The target was a TonB C-terminal domain-containing protein from Chryseobacterium.

Target sequence: MKKYLLFILVFRAVSVAAQKDSTVVPGHQTMAVAESASTKPPEFPGGHRAFVTEVLKYFRTYPMVKAEIMSAKAVATFIVDTEGNMVDIKIESYEYKIVRDEFLRALKMVKTKWIPAEQDGKKVRNLMRQPLVFNLQ

Starting minibinder sequence: MSRQTFPGTISDDDPDAAQARAAVRANAILDAAEALGLDVTVEVELPAPDSRRLRFRFRDDGVIRLTVRR

The predicted pose of the binder on its target:
């Protein structure tokens, strides 16, 4: 399996709650759940709102308006590496190719470095998920 | 209609630059509003033809939300 599962387990407080499968496997709940104690998530300088602002600076709305897209959802994933770069940017789910392409482009335009995740005082790679919702009224 | 920019009279006068400036200004307003405990929506009008207004509202659920009003 990919490094995504490993990163999720390393981010214990979030990954355990997010998997829900741990509630379905009663005999194994203990091993997946609470092992990594000293994990700090990645942080964008200025907080998550600053990250949203950076994405929206580059997210062009013309293609969606021109295509008459009234509503669209997409979810991106990316890894924050140990240097704070966003790598392996993918659109995990989307409803419109135009929205997928623009979301991907906007994310790639974000050059501000993240503060990397840490585990036990050491910088580690960390998987991130970012949902987006577009509406046209 | 194709992707349109107005003829350059000033270096950063295209619609993409206008949207970028709008997003930055909206975030500054939303930051100030959050610091005051206010829940506001910021609406910025962009140049024609692709959109008239962008609406910015930040909720503490981690989702990027963008609404365009024609």
């Amino acid at each position: 399996m990919k490094k995504y599962l490993l990163f999720i387990l390393v981010f214990r407080a979030v990954s355990v709650a997010a998997q829900k499968d741990s509630t379905v496997v009663p005999g194994h709940q203990t091993m997946a759940v609470a092992e990594s104690a000293s994990t700090k998530p990645p942080e964008f300088p200025g907080g998550h709102r600053a990250f949203v602002t950076e994405v929206l600076k580059y997210f062009r709305t013309y293609p969606m308006v021109k295509a008459e897209i009234m509503s669209a959802k997409a979810v991106a994933t990316f890894i924050v590496d140990t240097e704070g770069n966003m790598v392996d940017i993918k659109i995990e789910s989307y409803e419109y190719k135009i929205v997928r392409d623009e979301f991907l482009r906007a994310l790639k335009m974000v050059k501000t470095k993240w503060i990397p995740a840490e585990q036990d005082g050491k910088k580690v790679r960390n998987l991130m998920r970012q949902p987006l919702v577009f509406n046209l009224q | 209609m194709s992707r349109q920019t107005f003829p350059g009279t000033i270096s950063d006068d295209d619609p993409d630059a206008a949207q970028a400036r709008a997003a930055v200004r909206a975030n500054a307003i939303l930051d100030a509003a959050e610091a005051l405990g206010l829940d506001v929506t910021v609406e910025v009008e962009l140049p024609a033809p692709d959109s008239r207004r962008l609406r910015f509202r930040f909720r503490d659920d981690g989702v990027i939300r963008l609404t365009v009003r024609r």

All structures and effects on binding described here are a prediction model's plausible estimates, and none was measured.

The first candidate combined the binder substitutions Q19→I and A20→E, and the modelled interaction got weaker. In the binder's helix, Q19 had hydrogen-bonded to the backbone of target L56 and F59, while A20 lay against target K57. Isoleucine's side chain cannot form such bonds, a possible cause, but the candidate could not be placed reliably on the target. The starting design remained the baseline.

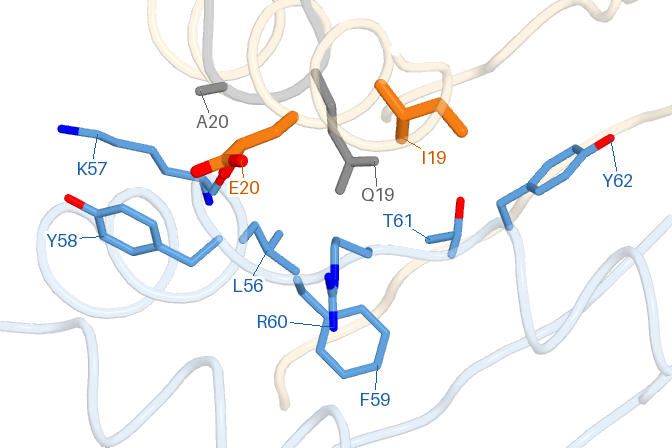
Q19→I and A20→E near target L56, K57 and F59, with old side chains in gray, new ones in orange and target residues in blue. In every panel, a dashed line is a polar contact in that particular model; only those that persist from model to model count as bonds in the text.

Substituting both ends of the binder, M1→Y and R70→Y, gave a predicted loss. Binder M1 had no stable contact, whereas R70 had formed a salt bridge with target E68, touched L136 and paired with the backbone of Q137. The new binding geometry was uncertain, but tyrosine lacks the charge for that bridge, which may have mattered.

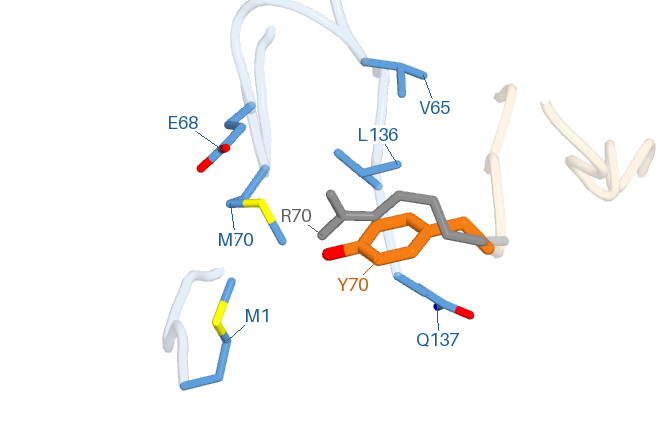
R70→Y beside target E68, L136 and Q137.

R21→D, in the helix, left predicted binding about the same. Neither side chain engaged the target consistently, which probably explains why reversing the charge mattered so little. The baseline was kept.

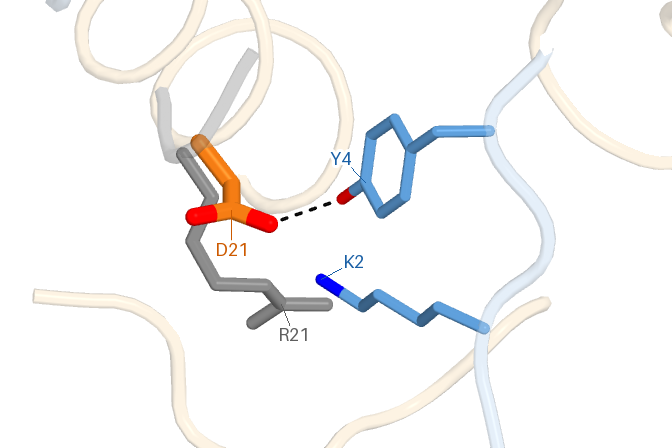
R21→D near target K2 and Y4, with the old binder overlaid on the new pose.

With A23→V, the modelled interaction got stronger. Alanine at this helical position had touched target L56 and K57; valine kept both and also reached T53. The larger hydrophobic group apparently filled spare room, although binder E34 stopped resting against target R49. This candidate became the baseline.

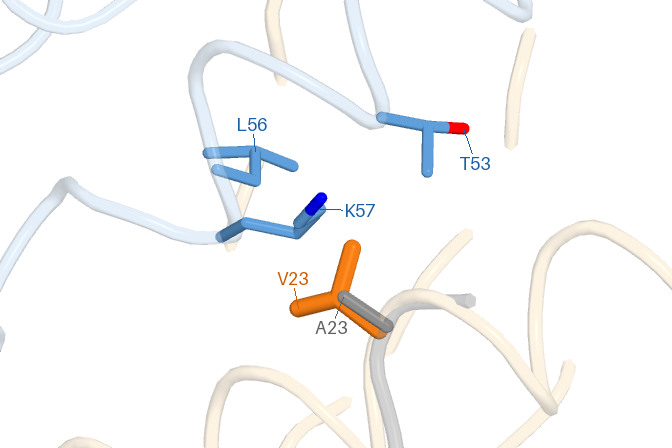
A23→V beside target T53, L56 and K57, with the old binder overlaid on the new pose.

Pairing N27→E with L66→K produced a large predicted loss. N27, in the helix, had hydrogen-bonded to target R49 and T53. L66, in the binder's fourth strand, had nestled against target L56 and T61 while its backbone paired with V133 and N135. No dependable pose emerged, but a charge in that largely nonpolar site was a plausible liability.

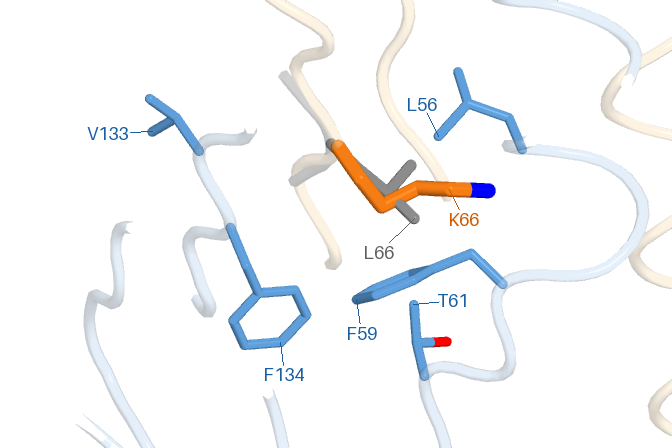
L66→K among target L56, F59, T61 and V133.

L38→W together with R52→A weakened the modelled interaction. Position 38, in the second strand, made no lasting contact with either side chain. The loop residue R52 had hydrogen-bonded to target T61 and leaned on Y62, and alanine did neither. Shortening it seemed the likelier cause, though contacts from binder T67 and R70 also disappeared.

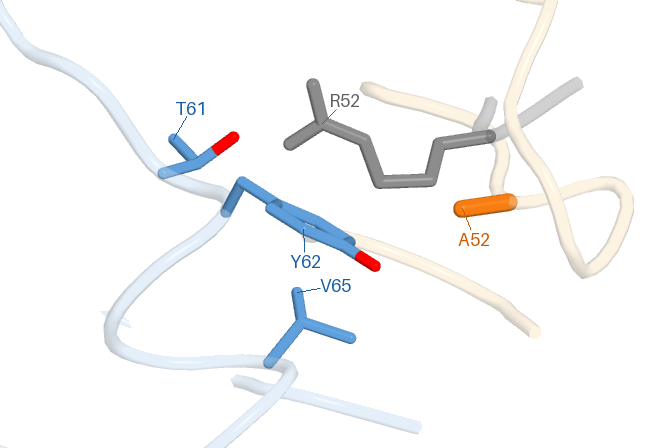
R52→A near target T61, Y62 and V65.

The single substitution V68→R brought a predicted loss. In the fourth strand, valine had sat among target T61, V65, F134 and L136, with backbone hydrogen bonds to N135 and Q137. A long, charged arginine presumably suited this mostly hydrophobic pocket poorly, and the complex could no longer be modelled with confidence.

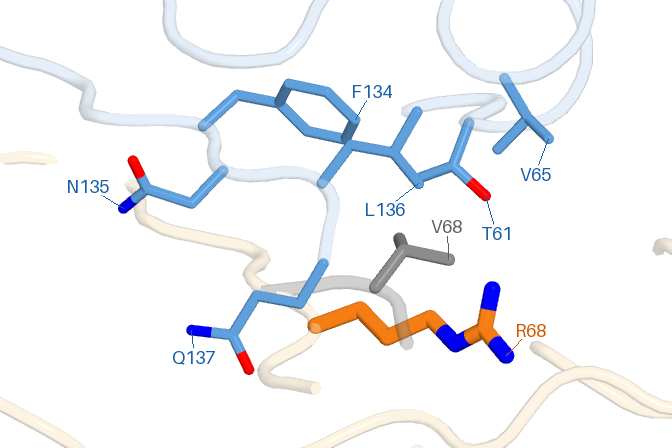
V68→R among target T61, V65, F134 and L136, with the candidate overlaid on the earlier pose.

When L66→F was combined with V68→S, the modelled interaction weakened. The pose shifted, yet both positions kept their backbone hydrogen bonds, and F66 added a contact with target F134. Serine, however, lost all of valine's packing. Strand pairing alone thus seemed insufficient at position 68, although the bulkier F66 may have shared the blame.

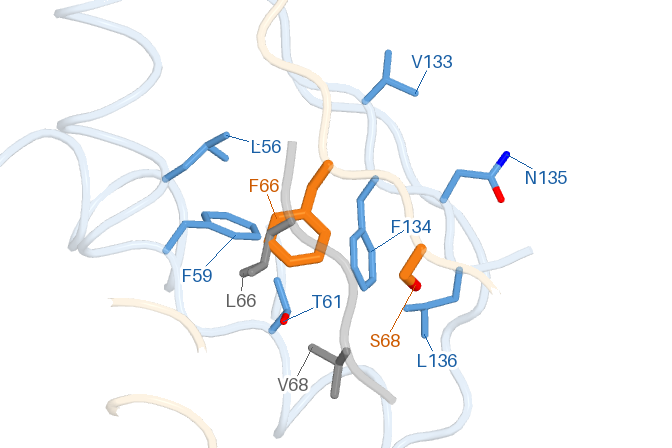
L66→F and V68→S beside target L56, T61, F134 and L136.

Two loop substitutions, D12→G and F58→R, yielded a large predicted gain. Position 12 had no regular contact before or after. F58 had touched target R49 and V52; arginine retained only R49, bringing like charges together. Elsewhere, binder D60 gained a salt bridge to target R49 and binder L66 reached target F59, while Q19 and N27 in the binder's helix lost contacts. The new bridge may have offset the repulsion, but the contacts did not clearly explain so large an effect. Both substitutions entered the baseline.

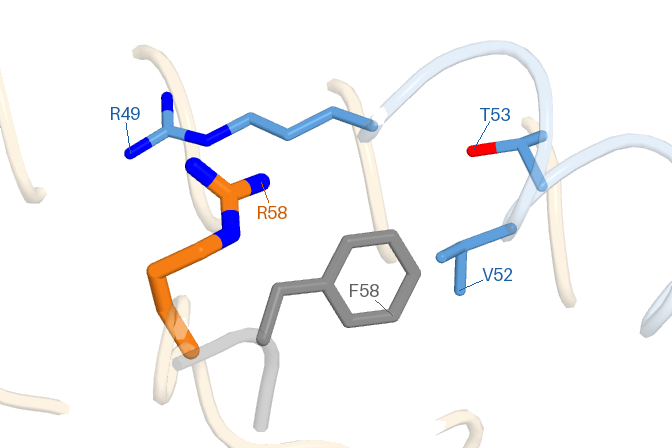
F58→R near target R49, V52 and T53.

D50→E made no appreciable difference to predicted binding. Both acidic side chains lay against target Y62 from a binder loop, as might be expected of a conservative exchange. Some packing rearranged elsewhere, and the substitution was not retained.

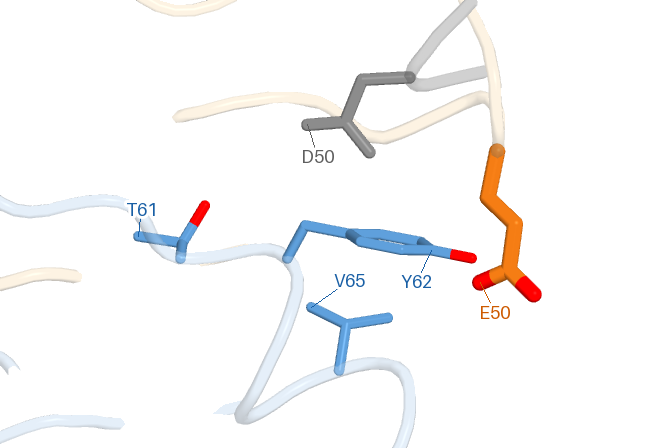
D50→E near target T61, Y62 and V65.

The candidate carrying D50→R and L66→I showed a much weaker modelled interaction. R50 still touched target Y62, and I66 kept leucine's contacts while adding target F134, so the local contacts offered little explanation. The salt bridge from binder D60 to target R49 did vanish, which may have contributed.

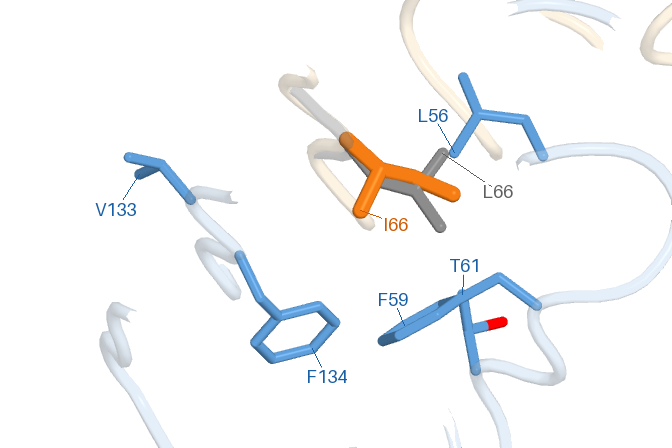
L66→I among target L56, F59, T61 and F134.

R58→D and G62→I, both in the loop before the fourth strand, led to a large predicted loss. Aspartate might have been expected to complement target R49, but no trustworthy pose was found. G62 had made a backbone hydrogen bond to target Q130, and isoleucine may have disfavored a loop shape open to glycine. The two effects could not be separated.

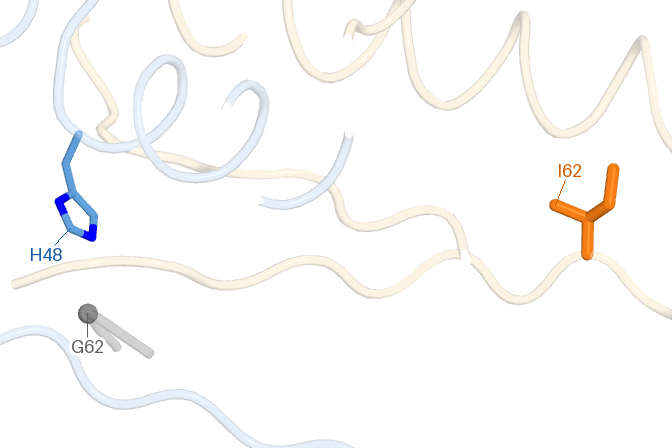
G62→I near target H48, with the candidate overlaid on the earlier pose.

Combining R21→D with R25→D strengthened the modelled interaction. Neither helical arginine had held a target contact. In a shifted pose, D25 packed against target K2 and Y4, forming a salt bridge with the lysine and a hydrogen bond with the tyrosine, while D21 only grazed target M1 and Y4. Binder M1 also gained contacts with target L9 and F11, and binder S2 paired with the backbone of target V10. Because R21→D alone had been neutral on an earlier baseline, D25 was probably the main contributor. Both were carried forward.

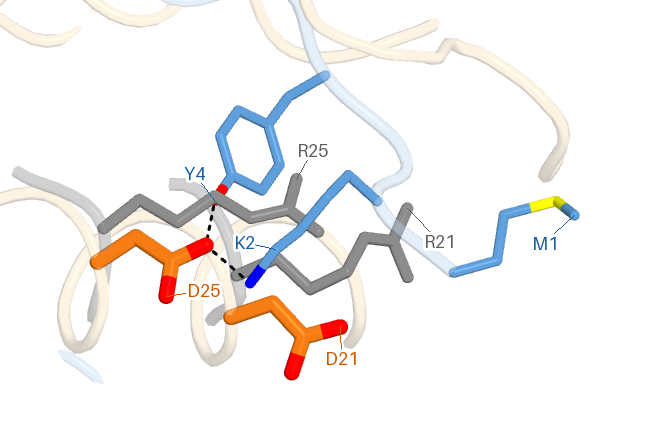
R21→D and R25→D near target M1, K2 and Y4, with the old binder overlaid on the new pose.

For I64→Y, the predicted loss was large. This fourth-strand isoleucine had fitted among target V52, V55, L56, Q130 and L132, its backbone paired with P131 and V133. The candidate had no well-defined placement, suggesting that the pocket could not accommodate a bulky ring with a polar tip.

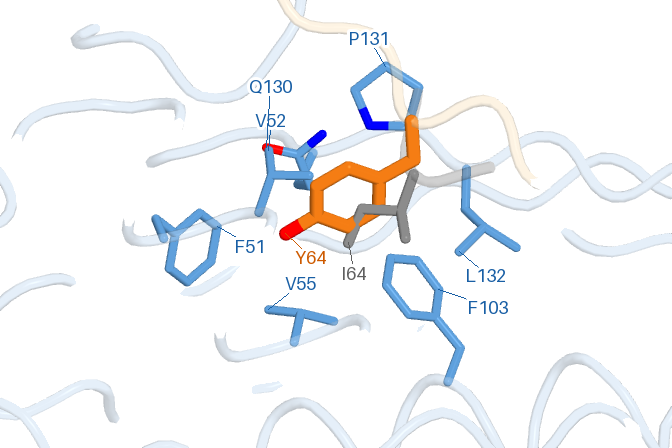
I64→Y among target V52, V55, Q130 and L132.

V63→G with L66→I made the modelled interaction much weaker. V63, just before the fourth strand, had covered target P131, L132 and V133, whereas glycine merely brushed Q130 and P131. I66 kept its backbone pairing but exchanged target L132 for F134, and the contacts gained by binder M1 and S2 were lost. Reduced packing and a looser backbone at position 63 were plausible causes, though isoleucine at 66 had now featured in two large predicted losses.

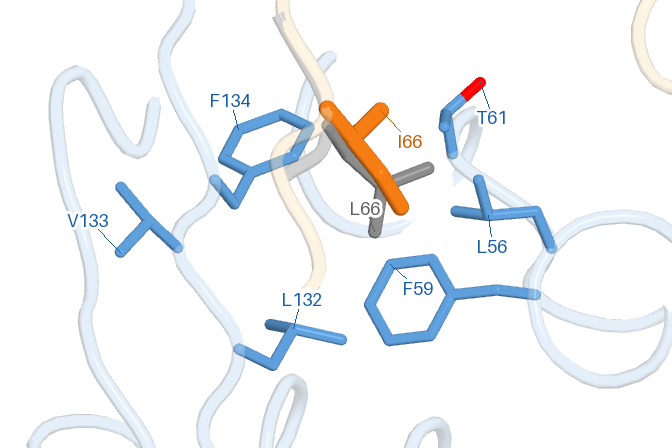
L66→I among target L56, F59, L132 and F134.

A20→V and L66→R together resulted in a large predicted loss. A20 had rested on target K57, and L66 on the hydrophobic target residues L56, F59 and L132. Without a reliable pose the cause remained uncertain, but burying a charge at position 66 was again a reasonable suspect.

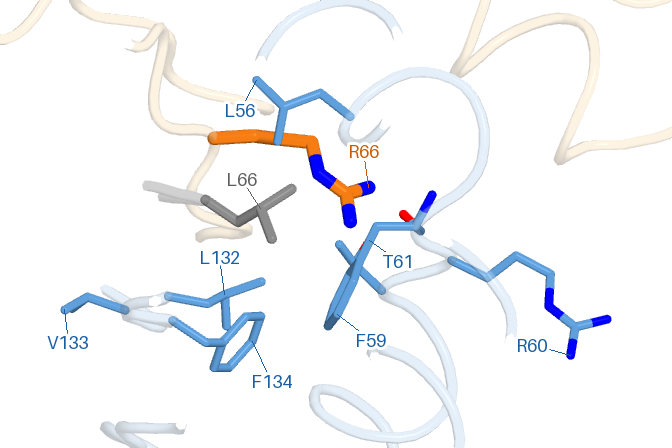
L66→R among target L56, F59 and L132, with the candidate overlaid on the earlier pose.

The best design overall carried D12→G, R21→D, A23→V, R25→D and F58→R. It showed a large predicted gain over the start, and its interface was modelled with confidence.

Final sequence: MSRQTFPGTISGDDPDAAQADAVVDANAILDAAEALGLDVTVEVELPAPDSRRLRFRRRDDGVIRLTVRR

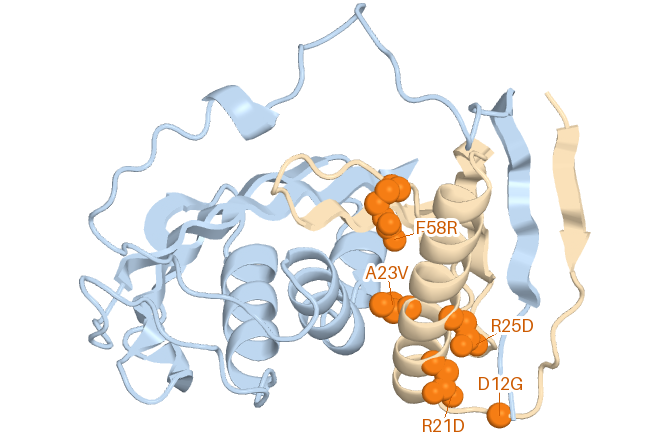
The final complex, with the target in pale blue, the binder in pale orange and side chains that differ from the start as orange spheres.

The predictions favored a binder whose fourth strand paired with the target backbone from P131 to Q137 and presented aliphatic side chains: I64, L66 and V68, with V63 alongside. Tyrosine at 64 and arginine at 68 were each disfavored alone. Every candidate that replaced L66 also fared worse, though always with a second substitution present. Charges, aromatic rings and very small residues therefore seemed best avoided at these positions. In the final model, the binder's first and second strands also paired with the target's N-terminal segment, an arrangement the substitutions left largely untested.

On the binder's helix, the predictions favored valine at 23 against target T53, L56 and K57, and an acidic residue at 25 facing target K2 and Y4. Paired substitutions gave less direct support for keeping the binder's hydrogen-bonding Q19 and R52 and its loop glycine G62. Binder G12 and R58 were favored as a pair, in a design where the acidic D31, E34 and D60 formed salt bridges with target R49.